# Fitting an antibody Fv to an Arm DNA-binding domain

This site asks a binder to cover greasy side chains without stranding the charges among them. Its helical face mixes alanine, valine and leucine with acidic and basic residues, while neighbouring strands present tyrosines, methionine and lysine. Any polar group that loses its water on burial needs a new partner.

The target is an Arm DNA-binding domain-containing protein from Pseudomonadota, possibly just one domain of it. Every structure here is modelled, and every binding outcome is a prediction from that model, not a measurement.

Target sequence: MLNDAKLRGAKPRDKAYKLTDSHRLYLEVKPSGGKLWRWNYSYDGKQKSMNFGIYPMVSLLDARTKRDEAYAVLC

Starting Fv: VH: EVQLQQSGTVLARPGASVKMSCKASGYILTSDFIHWVKQRPGQGLEWIGTIQLLSRDTSYNQKFKGKAKLTAVTSASTAYMEVSSLTNEDSAVYYCTRLDVIGGLWYIYWGQGTSVTVSS VL: DVLMTQTPLSLPVSLGDQASISCRSSQSLPVILGHQYIEWYLQKPGQSPKLLIYKASNRASGVPDRFSGSGSGTDFTLKISRVEAEDLGVYYCFQLSGDKTFGGGTKLEIK

Structure prediction before any mutation:
């Protein structure tokens, strides 16, 4: 489970990396320092990913809310 | 001020098809689901299905599979619903709706509705 | 299929009364991250529905605090502490946890 301290403290690395929350939600930390919310799901047997926007403009609560809606709609 | 703009009233004959539109204000690159809801005159609400504008992935109420087809043009922020093999039971107002989340709060916008009348 | 049974069908009130509307699901609704996905809507004549409550108990933005939602499992309630003229119309519950279904509606009207 993520919290705001982990999100704010995440520093860029040479390659993009993930900070995982629950139910397939994660924050992608790009080398540029950008922090992008993503959600992994399956549709028609294919693995797919949604973009929920950029932290901190999209907060942890906002991203979890978007995940919850997407889960309810697609699963 | 209008967040969802729906296409105009349709008068159709039995057996025909109708395709209606729902245009969202602005262009959204994140998750944005457009839900479709049916309301027959003097009756309650029925959920038809949903489409994600970016991916065009769909989820349908089983009752409406084969009756309704959801599509979207992502670059135009427009969802479409086609209702086929029209009967009197398809005479209804059809709404589109979308969720927006700002600061953890839900904002659900509804279009004004598209009235469809099926008559011989 | 999850059925949503809404009672009463009609609820006559005087202005200033407390109103209580019930929605019962045919199956227990899942709890996902502490929430059950029940929404309440008000539809006034000639208008699109308007969201009042989401996730069973959260008021939507701009909704007065006289509206409250509660419940869990199969039983959910919308309460209006003091009914105003602007509250009249048809109320719908909606569950989003499975096969997305609306309740049959409750007409809130003046005695």
């Amino acid at each position: 489970m993520l919290n705001d301290a982990k999100l704010r403290g995440a520093k860029p690395r040479d390659k993009a990396y993930k900070l995982t929350d629950s139910h397939r939600l994660y924050l992608e930390v790009k080398p540029s320092g950008g922090k992008l919310w993503r959600w992994n799901y399956s549709y028609d047997g294919k693995q797919k990913s949604m973009n929920f926007g950029i932290y901190p403009m999209v907060s942890l609560l906002d991203a979890r809310t978007k995940r919850d809606e997407a889960y309810a709609v697609l699963c | 001020e209008v967040q969802l703009q729906q296409s105009g009233t349709v008068l159709a004959r039995p057996g025909a098809s109708v395709k209606m539109s729902c245009k969202a204000s602005g262009y959204i690159l994140t998750s944005d689901f457009i839900h479709w809801v049916k309301q027959r005159p003097g009756q309650g609400l029925e959920w038809i299905g949903t489409i994600q504008l970016l991916s065009r992935d769909t989820s349908y109420n089983q009752k409406f599979k084969g009756k309704a087809k959801l599509t979207a043009v992502t670059s135009a922020s427009t969802a479409y619903m086609e209702v086929s093999s029209l009967t009197n039971e398809d005479s209804a107002v059809y709404y589109c709706t979308r969720l927006d989340v700002i600061g953890g709060l839900w904002y659900i916008y509804w279009g004004q509705g598209t009235s469809v009348t099926v008559s011989s | 299929d999850v059925l949503m049974t809404q009672t009463p069908l009609s609820l006559p009130v005087s202005l200033g009364d407390q109103a209580s509307i019930s929605c019962r699901s045919s199956q227990s609704l899942p709890v996902i991250l502490g929430h059950q996905y029940i929404e309440w809507y008000l539809q006034k004549p000639g208008q699109s529905p308007k969201l009042l409550i989401y996730k069973a108990s959260n008021r939507a933005s701009g909704v007065p605090d006289r509206f409250s939602g509660s419940g869990s499992g199969t039983d959910f309630t919308l309460k209006i502490s003091r009914v105003e003229a602007e509250d009249l119309g048809v109320y719908y519950c909606f569950q989003l946890s499975g096969d997305k279904t609306f309740g049959g509606g409750t007409k809130l009207e003046i005695k």

Numbering runs sequentially along each chain, without an antibody scheme. Binder residues are marked heavy or light, and the starting Fv is the first lead.

## Trial 1

The substitutions are heavy Phe33 to Ile, heavy Ser59 to Tyr and light Leu33 to Val. In CDR-H1, the phenylalanine rests against target Met50, Glu69, Ala70, Val73 and Leu74. The CDR-H2 serine hydrogen-bonds to the target Val73 backbone, and the CDR-L1 leucine meets target His23, Arg67 and Asp68.

The variant's predicted grip is looser than before, so the current lead stands. No reliable bound arrangement emerges, and the loss cannot be pinned on any one change.

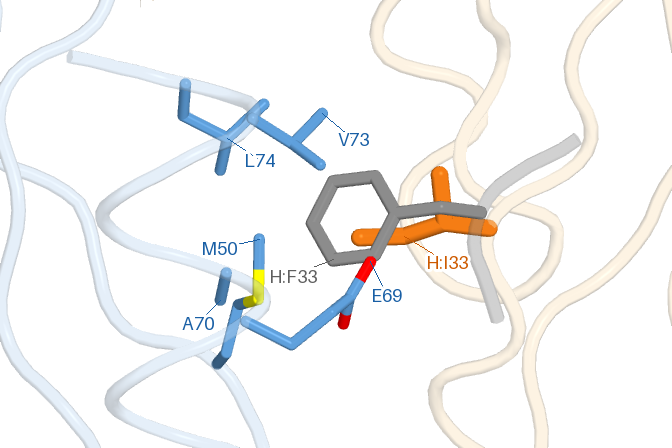
Heavy Phe33 to Ile, with the old side chain gray, the new one orange, and target Met50, Glu69, Ala70, Val73 and Leu74 blue. Here and below, any dashes link polar atoms that lie close in one sampled model; the discussion ignores those that don't recur across predictions.

## Trial 2

Heavy Phe33 to His, at that same patch, comes with heavy Leu29 to Ile and heavy Ser55 to Ala. The leucine has no lasting target contact, and the serine grazes target Tyr41 and Lys48.

Once these are introduced, the Fv becomes a far weaker binder in the model and is set aside. Its placement is uncertain. A polar imidazole may suit the largely hydrophobic patch poorly, but either companion could be responsible.

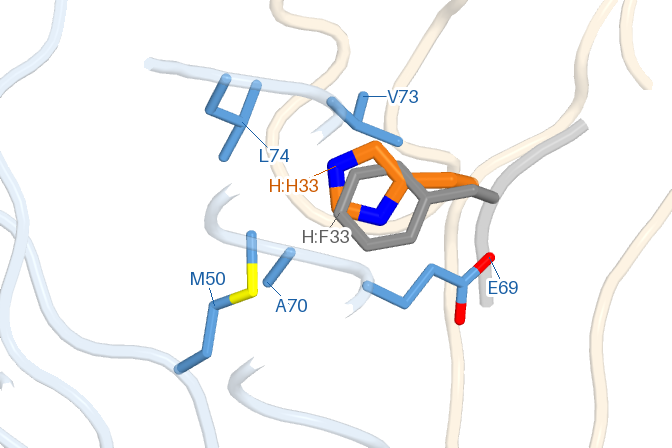
Heavy Phe33 to His, laid onto the earlier pose, beside target Met50, Glu69, Ala70, Val73 and Leu74.

## Trial 3

Light Ile32 to Leu moves a methyl branch in a CDR-L1 residue lying against target Tyr71.

The substitution leaves predicted binding essentially unchanged and is not kept. The leucine also reaches target Ala72, and light Leu33 picks up target Tyr71, but the two similarly greasy isomers seem to serve equally well.

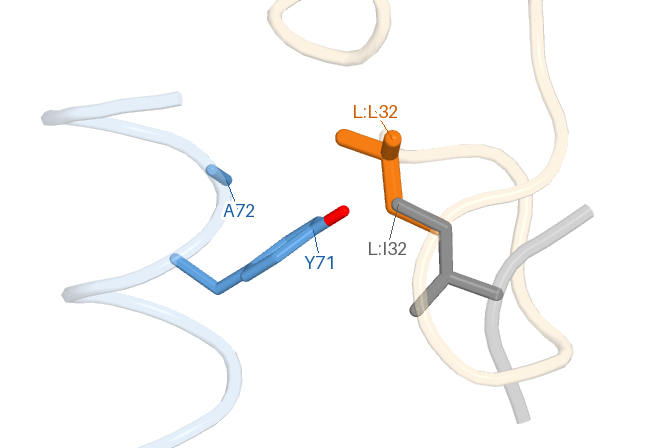
Light Ile32 to Leu near target Tyr71 and Ala72, with the old binder laid onto the new pose.

## Trial 4

Heavy Leu29 to Gln changes a CDR-H1 residue that makes no persistent contact with the target.

Here's the verdict: predicted binding is far worse, and the current lead stays. With no dependable complex, contacts cannot explain it. This position commonly tucks inward in antibodies, so a polar amide may unsettle the loop.

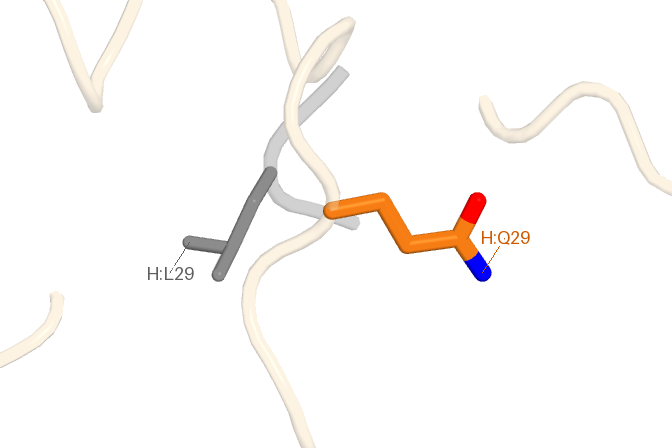
Heavy Leu29 to Gln, with no target residue close enough to draw.

## Trial 5

The heavy chain takes Ser31 to Ala, Ser59 to Asp and Ile102 to Leu. The original residues respectively touch target Phe52, hydrogen-bond to the target Val73 backbone and skim target Asp62.

Against the current lead, this variant is predicted to bind far more weakly and is dropped. It finds no convincing placement. Aspartate cannot normally donate a hydrogen bond as serine can, which is a plausible cause, though not one isolated here.

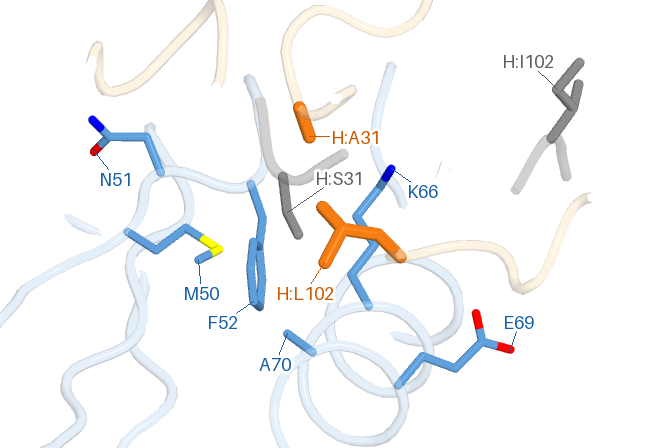
Heavy Ser31 to Ala and Ile102 to Leu, with target Met50, Asn51, Phe52, Lys66, Glu69 and Ala70.

## Trial 6

Light Ile32 to Leu returns beside target Tyr71, joined by light Leu96 to Phe and heavy Ile108 to Val. Light Leu96, in CDR-L3, only brushes target Ala72, and heavy Ile108 has no regular target partner.

The modelled grip is tighter than before, and this becomes the current lead. Light Leu32 keeps target Tyr71, while light Phe96 settles against target Ala72. The larger ring may fill spare space. Light Leu32 was neutral alone, but an indirect effect of heavy Val108 remains possible.

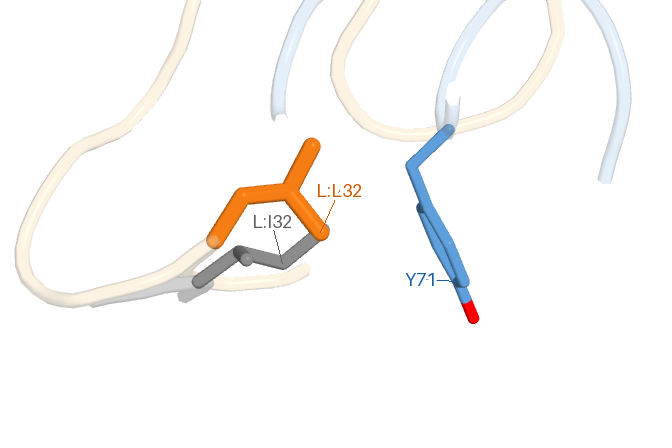
Light Ile32 to Leu beside target Tyr71.

## Trial 7

Heavy Phe33 to Leu replaces the ring that spans target Met50, Glu69, Ala70, Val73 and Leu74.

With leucine in place, the Fv is predicted to be neither a tighter nor a weaker binder, and the current lead is retained. Leucine gives up target Val73 and Leu74, and heavy Thr58 loses its side-chain bond to target Tyr43. New packing, including heavy Ile102 against target Met57, may compensate. Aromaticity appears dispensable here.

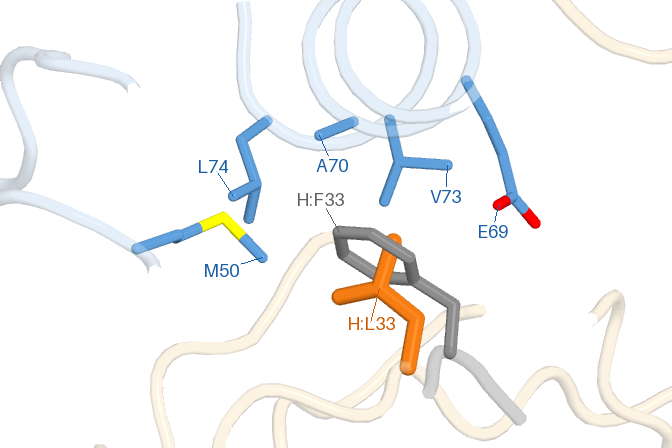
Heavy Phe33 to Leu among target Met50, Glu69, Ala70, Val73 and Leu74.

## Trial 8

The heavy substitutions are Ser55 to Thr, Asp57 to Tyr and Val101 to Ile. In CDR-H2, the aspartate forms a salt bridge with target Lys48, hydrogen-bonds to target Tyr41 and leans on target Tyr43, while the serine sits at that cluster's fringe. The CDR-H3 valine meets target Asp62 and Thr65.

Together they greatly weaken predicted binding, and none is kept. No trustworthy complex results, though losing the well-partnered carboxylate is a reasonable suspect.

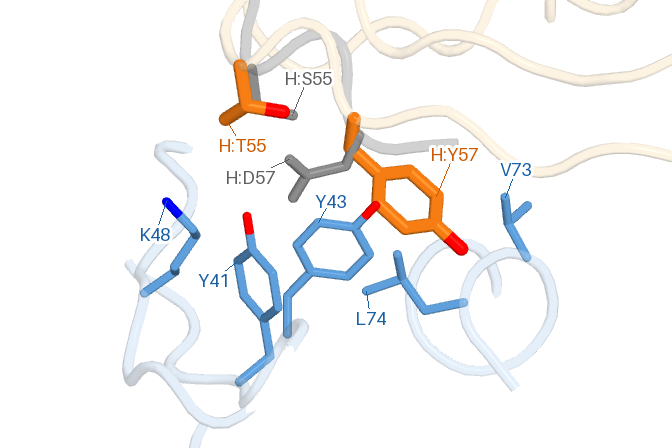
Heavy Asp57 to Tyr and Ser55 to Thr, with target Tyr41, Tyr43, Lys48, Val73 and Leu74.

## Trial 9

Heavy Thr58 to Ile alters a CDR-H2 residue that hydrogen-bonds to target Tyr43 through both backbone and side chain.

Here's how it comes out: the variant is expected to bind better, and becomes the current lead. The backbone bond survives, and heavy Thr30 gains packing on target Asn51 and a hydrogen bond to its backbone. The lost hydroxyl seems expendable, and isoleucine, also beta-branched, may preserve the local shape while subtly reseating the heavy chain.

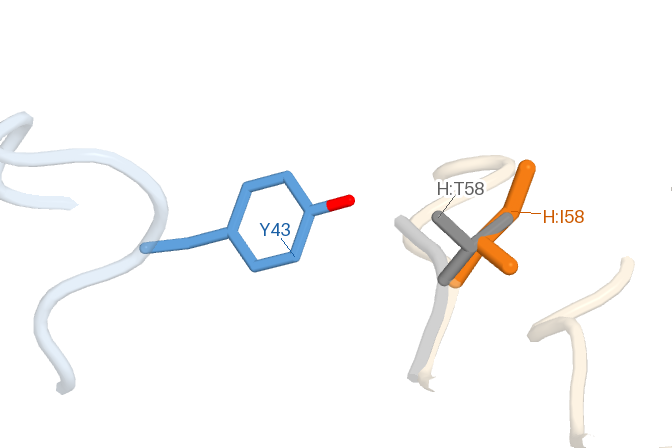
Heavy Thr58 to Ile beside target Tyr43.

## Trial 10

Heavy Asp57 to Tyr and Val101 to Ile recur, now with heavy Val108 to Ala. The aspartate engages target Tyr41, Tyr43 and Lys48, heavy Val101 touches target Asp62 and Thr65, and heavy Val108 lacks a stable contact.

Compared with the current lead, the variant has weaker computed binding and is discarded. The tyrosine lies against target Tyr41, Met50 and Leu74, and the isoleucine against target Thr65 and Lys66. Heavy Asp32 gains a salt bridge to target Lys66, but such gains apparently fail to repay the original polar network. Again, no substitution is isolated.

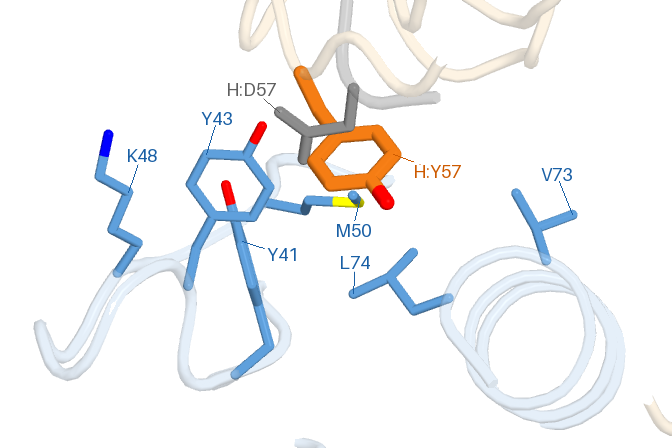
Heavy Asp57 to Tyr, with target Tyr41, Tyr43, Lys48, Met50, Val73 and Leu74.

## Trial 11

Heavy Leu99 to Pro changes the base of CDR-H3, where leucine contacts target Glu69.

The predicted grip is looser than before, so leucine stays. Proline still touches target Glu69, as heavy Trp106 now does, but heavy Thr30 lets go of target Asn51. Proline's constrained backbone may shift how the loops sit.

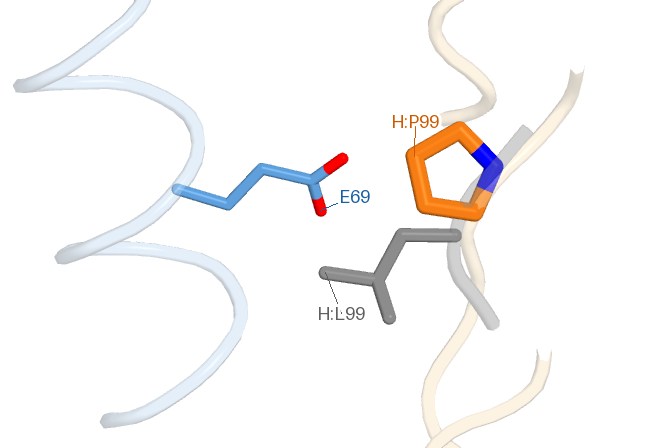
Heavy Leu99 to Pro beside target Glu69.

## Trial 12

Light Leu33 to Asn puts an amide where leucine nestles against target His23, Arg67 and Asp68.

Once it is introduced, the Fv becomes a weaker binder by prediction, and the current lead holds. Asparagine only skims target Arg64, Arg67 and Asp68, and light Leu32 loses target Tyr71. Despite its charges, this patch probably rewards nonpolar packing along the side chains' carbon stems.

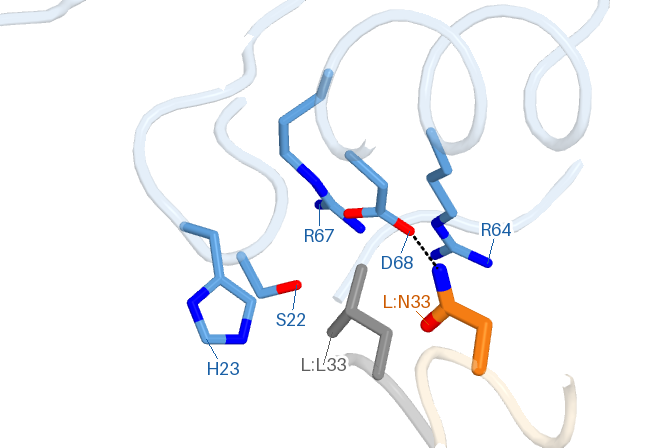
Light Leu33 to Asn, with target Ser22, His23, Arg64, Arg67 and Asp68.

## Trial 13

CDR-H3 receives heavy Gly103 to Arg, Leu105 to Lys and Trp106 to Tyr. The glycine backbone hydrogen-bonds to target Asp62, the leucine has no settled contact, and the tryptophan covers target Thr65.

The combination strengthens predicted binding and becomes the current lead. Heavy Arg103 keeps that bond and adds both packing and a backbone-to-backbone hydrogen bond with target Met57. Heavy Lys105 grazes target Asp62, and heavy Tyr106 stays on target Thr65, which now hydrogen-bonds to light Lys55. Some contacts with target Asn51 and Ala72 are lost. Better coverage of the target loop and positive charge near its aspartate may both help, but the credit cannot be divided.

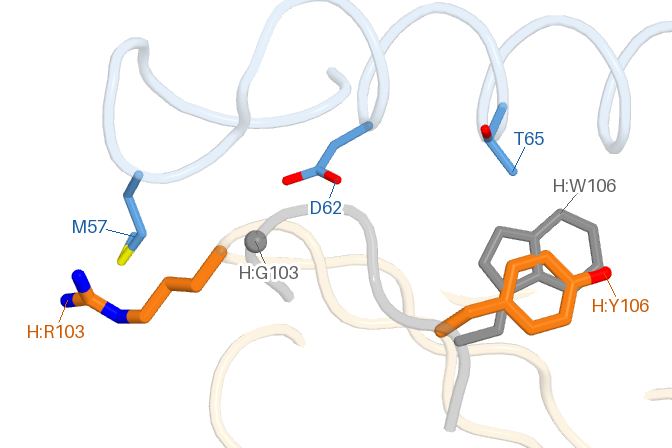
Heavy Gly103 to Arg and Trp106 to Tyr near target Met57, Asp62 and Thr65, with the old binder laid onto the new pose.

## Trial 14

The heavy chain takes Gln52 to Asn, Ile58 to Thr and Asp100 to Glu. The glutamine rests on target Met50, the isoleucine backbone bonds to target Tyr43, and the aspartate has no consistent target partner.

Here's the result: modelled binding is about the same, and the current lead remains. Asparagine scarcely reaches target Met50, threonine restores its side-chain bond to target Tyr43, and glutamate stays unengaged. The contacts do not explain why reversing trial 9 costs nothing evident here.

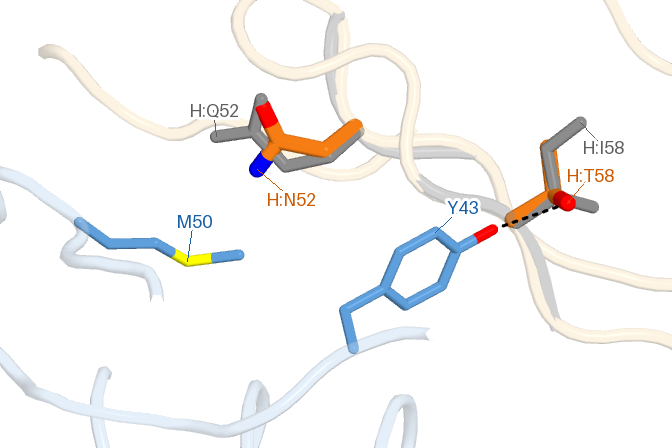
Heavy Ile58 to Thr and Gln52 to Asn, with target Tyr43 and Met50.

## Trial 15

Light Ser97 to Asp adds charge at a CDR-L3 position with no sustained target contact.

Set side by side, variant and current lead are predicted to bind about equally, so serine is kept. The aspartate finds no target partner either, which probably accounts for its small effect, although nearby light-chain packing shuffles.

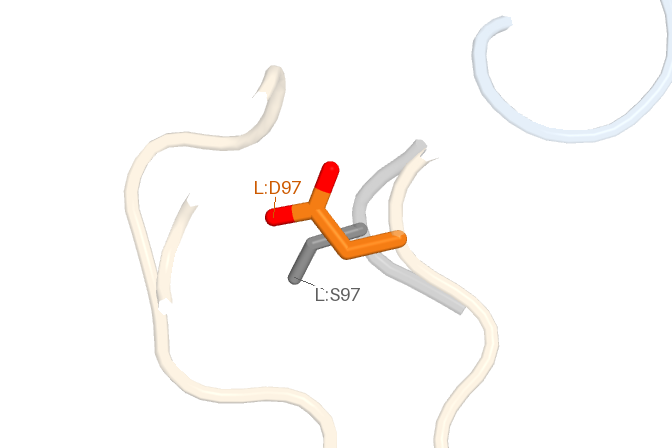
Light Ser97 to Asp, with no target residue close enough to draw.

## The resulting design

The overall best comes from trial 13 and is predicted to bind far better than the start. It carries heavy Ile58, Arg103, Lys105, Tyr106 and Val108, with light Leu32 and Phe96.

Final Fv: VH: EVQLQQSGTVLARPGASVKMSCKASGYILTSDFIHWVKQRPGQGLEWIGTIQLLSRDISYNQKFKGKAKLTAVTSASTAYMEVSSLTNEDSAVYYCTRLDVIRGKYYVYWGQGTSVTVSS VL: DVLMTQTPLSLPVSLGDQASISCRSSQSLPVLLGHQYIEWYLQKPGQSPKLLIYKASNRASGVPDRFSGSGSGTDFTLKISRVEAEDLGVYYCFQFSGDKTFGGGTKLEIK

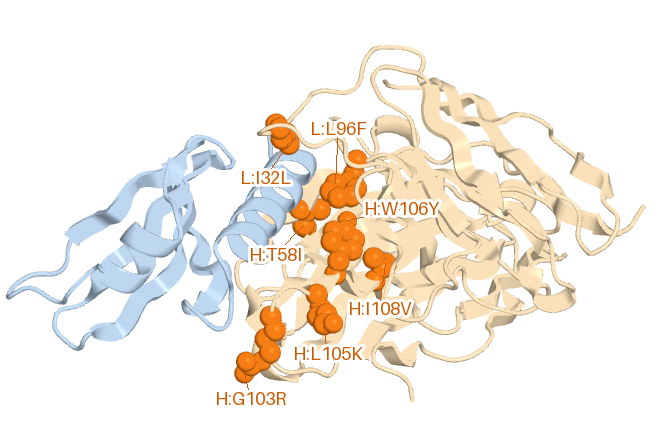
The final complex, with the target pale blue, the binder pale orange and side chains that differ from the start as orange spheres.

## What this target wants

The predictions favor hydrophobic packing bordered by matched polar groups. Heavy 33 takes Phe or Leu against target Met50 and the helix. Light 32 takes Ile or Leu beside target Tyr71, light 33 prefers Leu to Asn, and a ring at light 96 may help.

On the strands, the favored designs keep heavy Asp57 for target Tyr41 and Lys48, and the heavy 58 backbone for target Tyr43, with Ile helpful there in at least one setting. Along the helix, heavy Ser59, light Tyr37 and light Lys55 supply hydrogen bonds. CDR-H3 holds target Met57 and Asp62 largely through its backbone, with heavy Arg103, Lys105 and Tyr106 favored as a set.

The models argue against glutamine at heavy 29, proline at heavy 99 and asparagine at light 33. Tyrosine at heavy 57, histidine or isoleucine at heavy 33, and replacements for heavy Ser59 also look risky, though each appears only alongside other substitutions.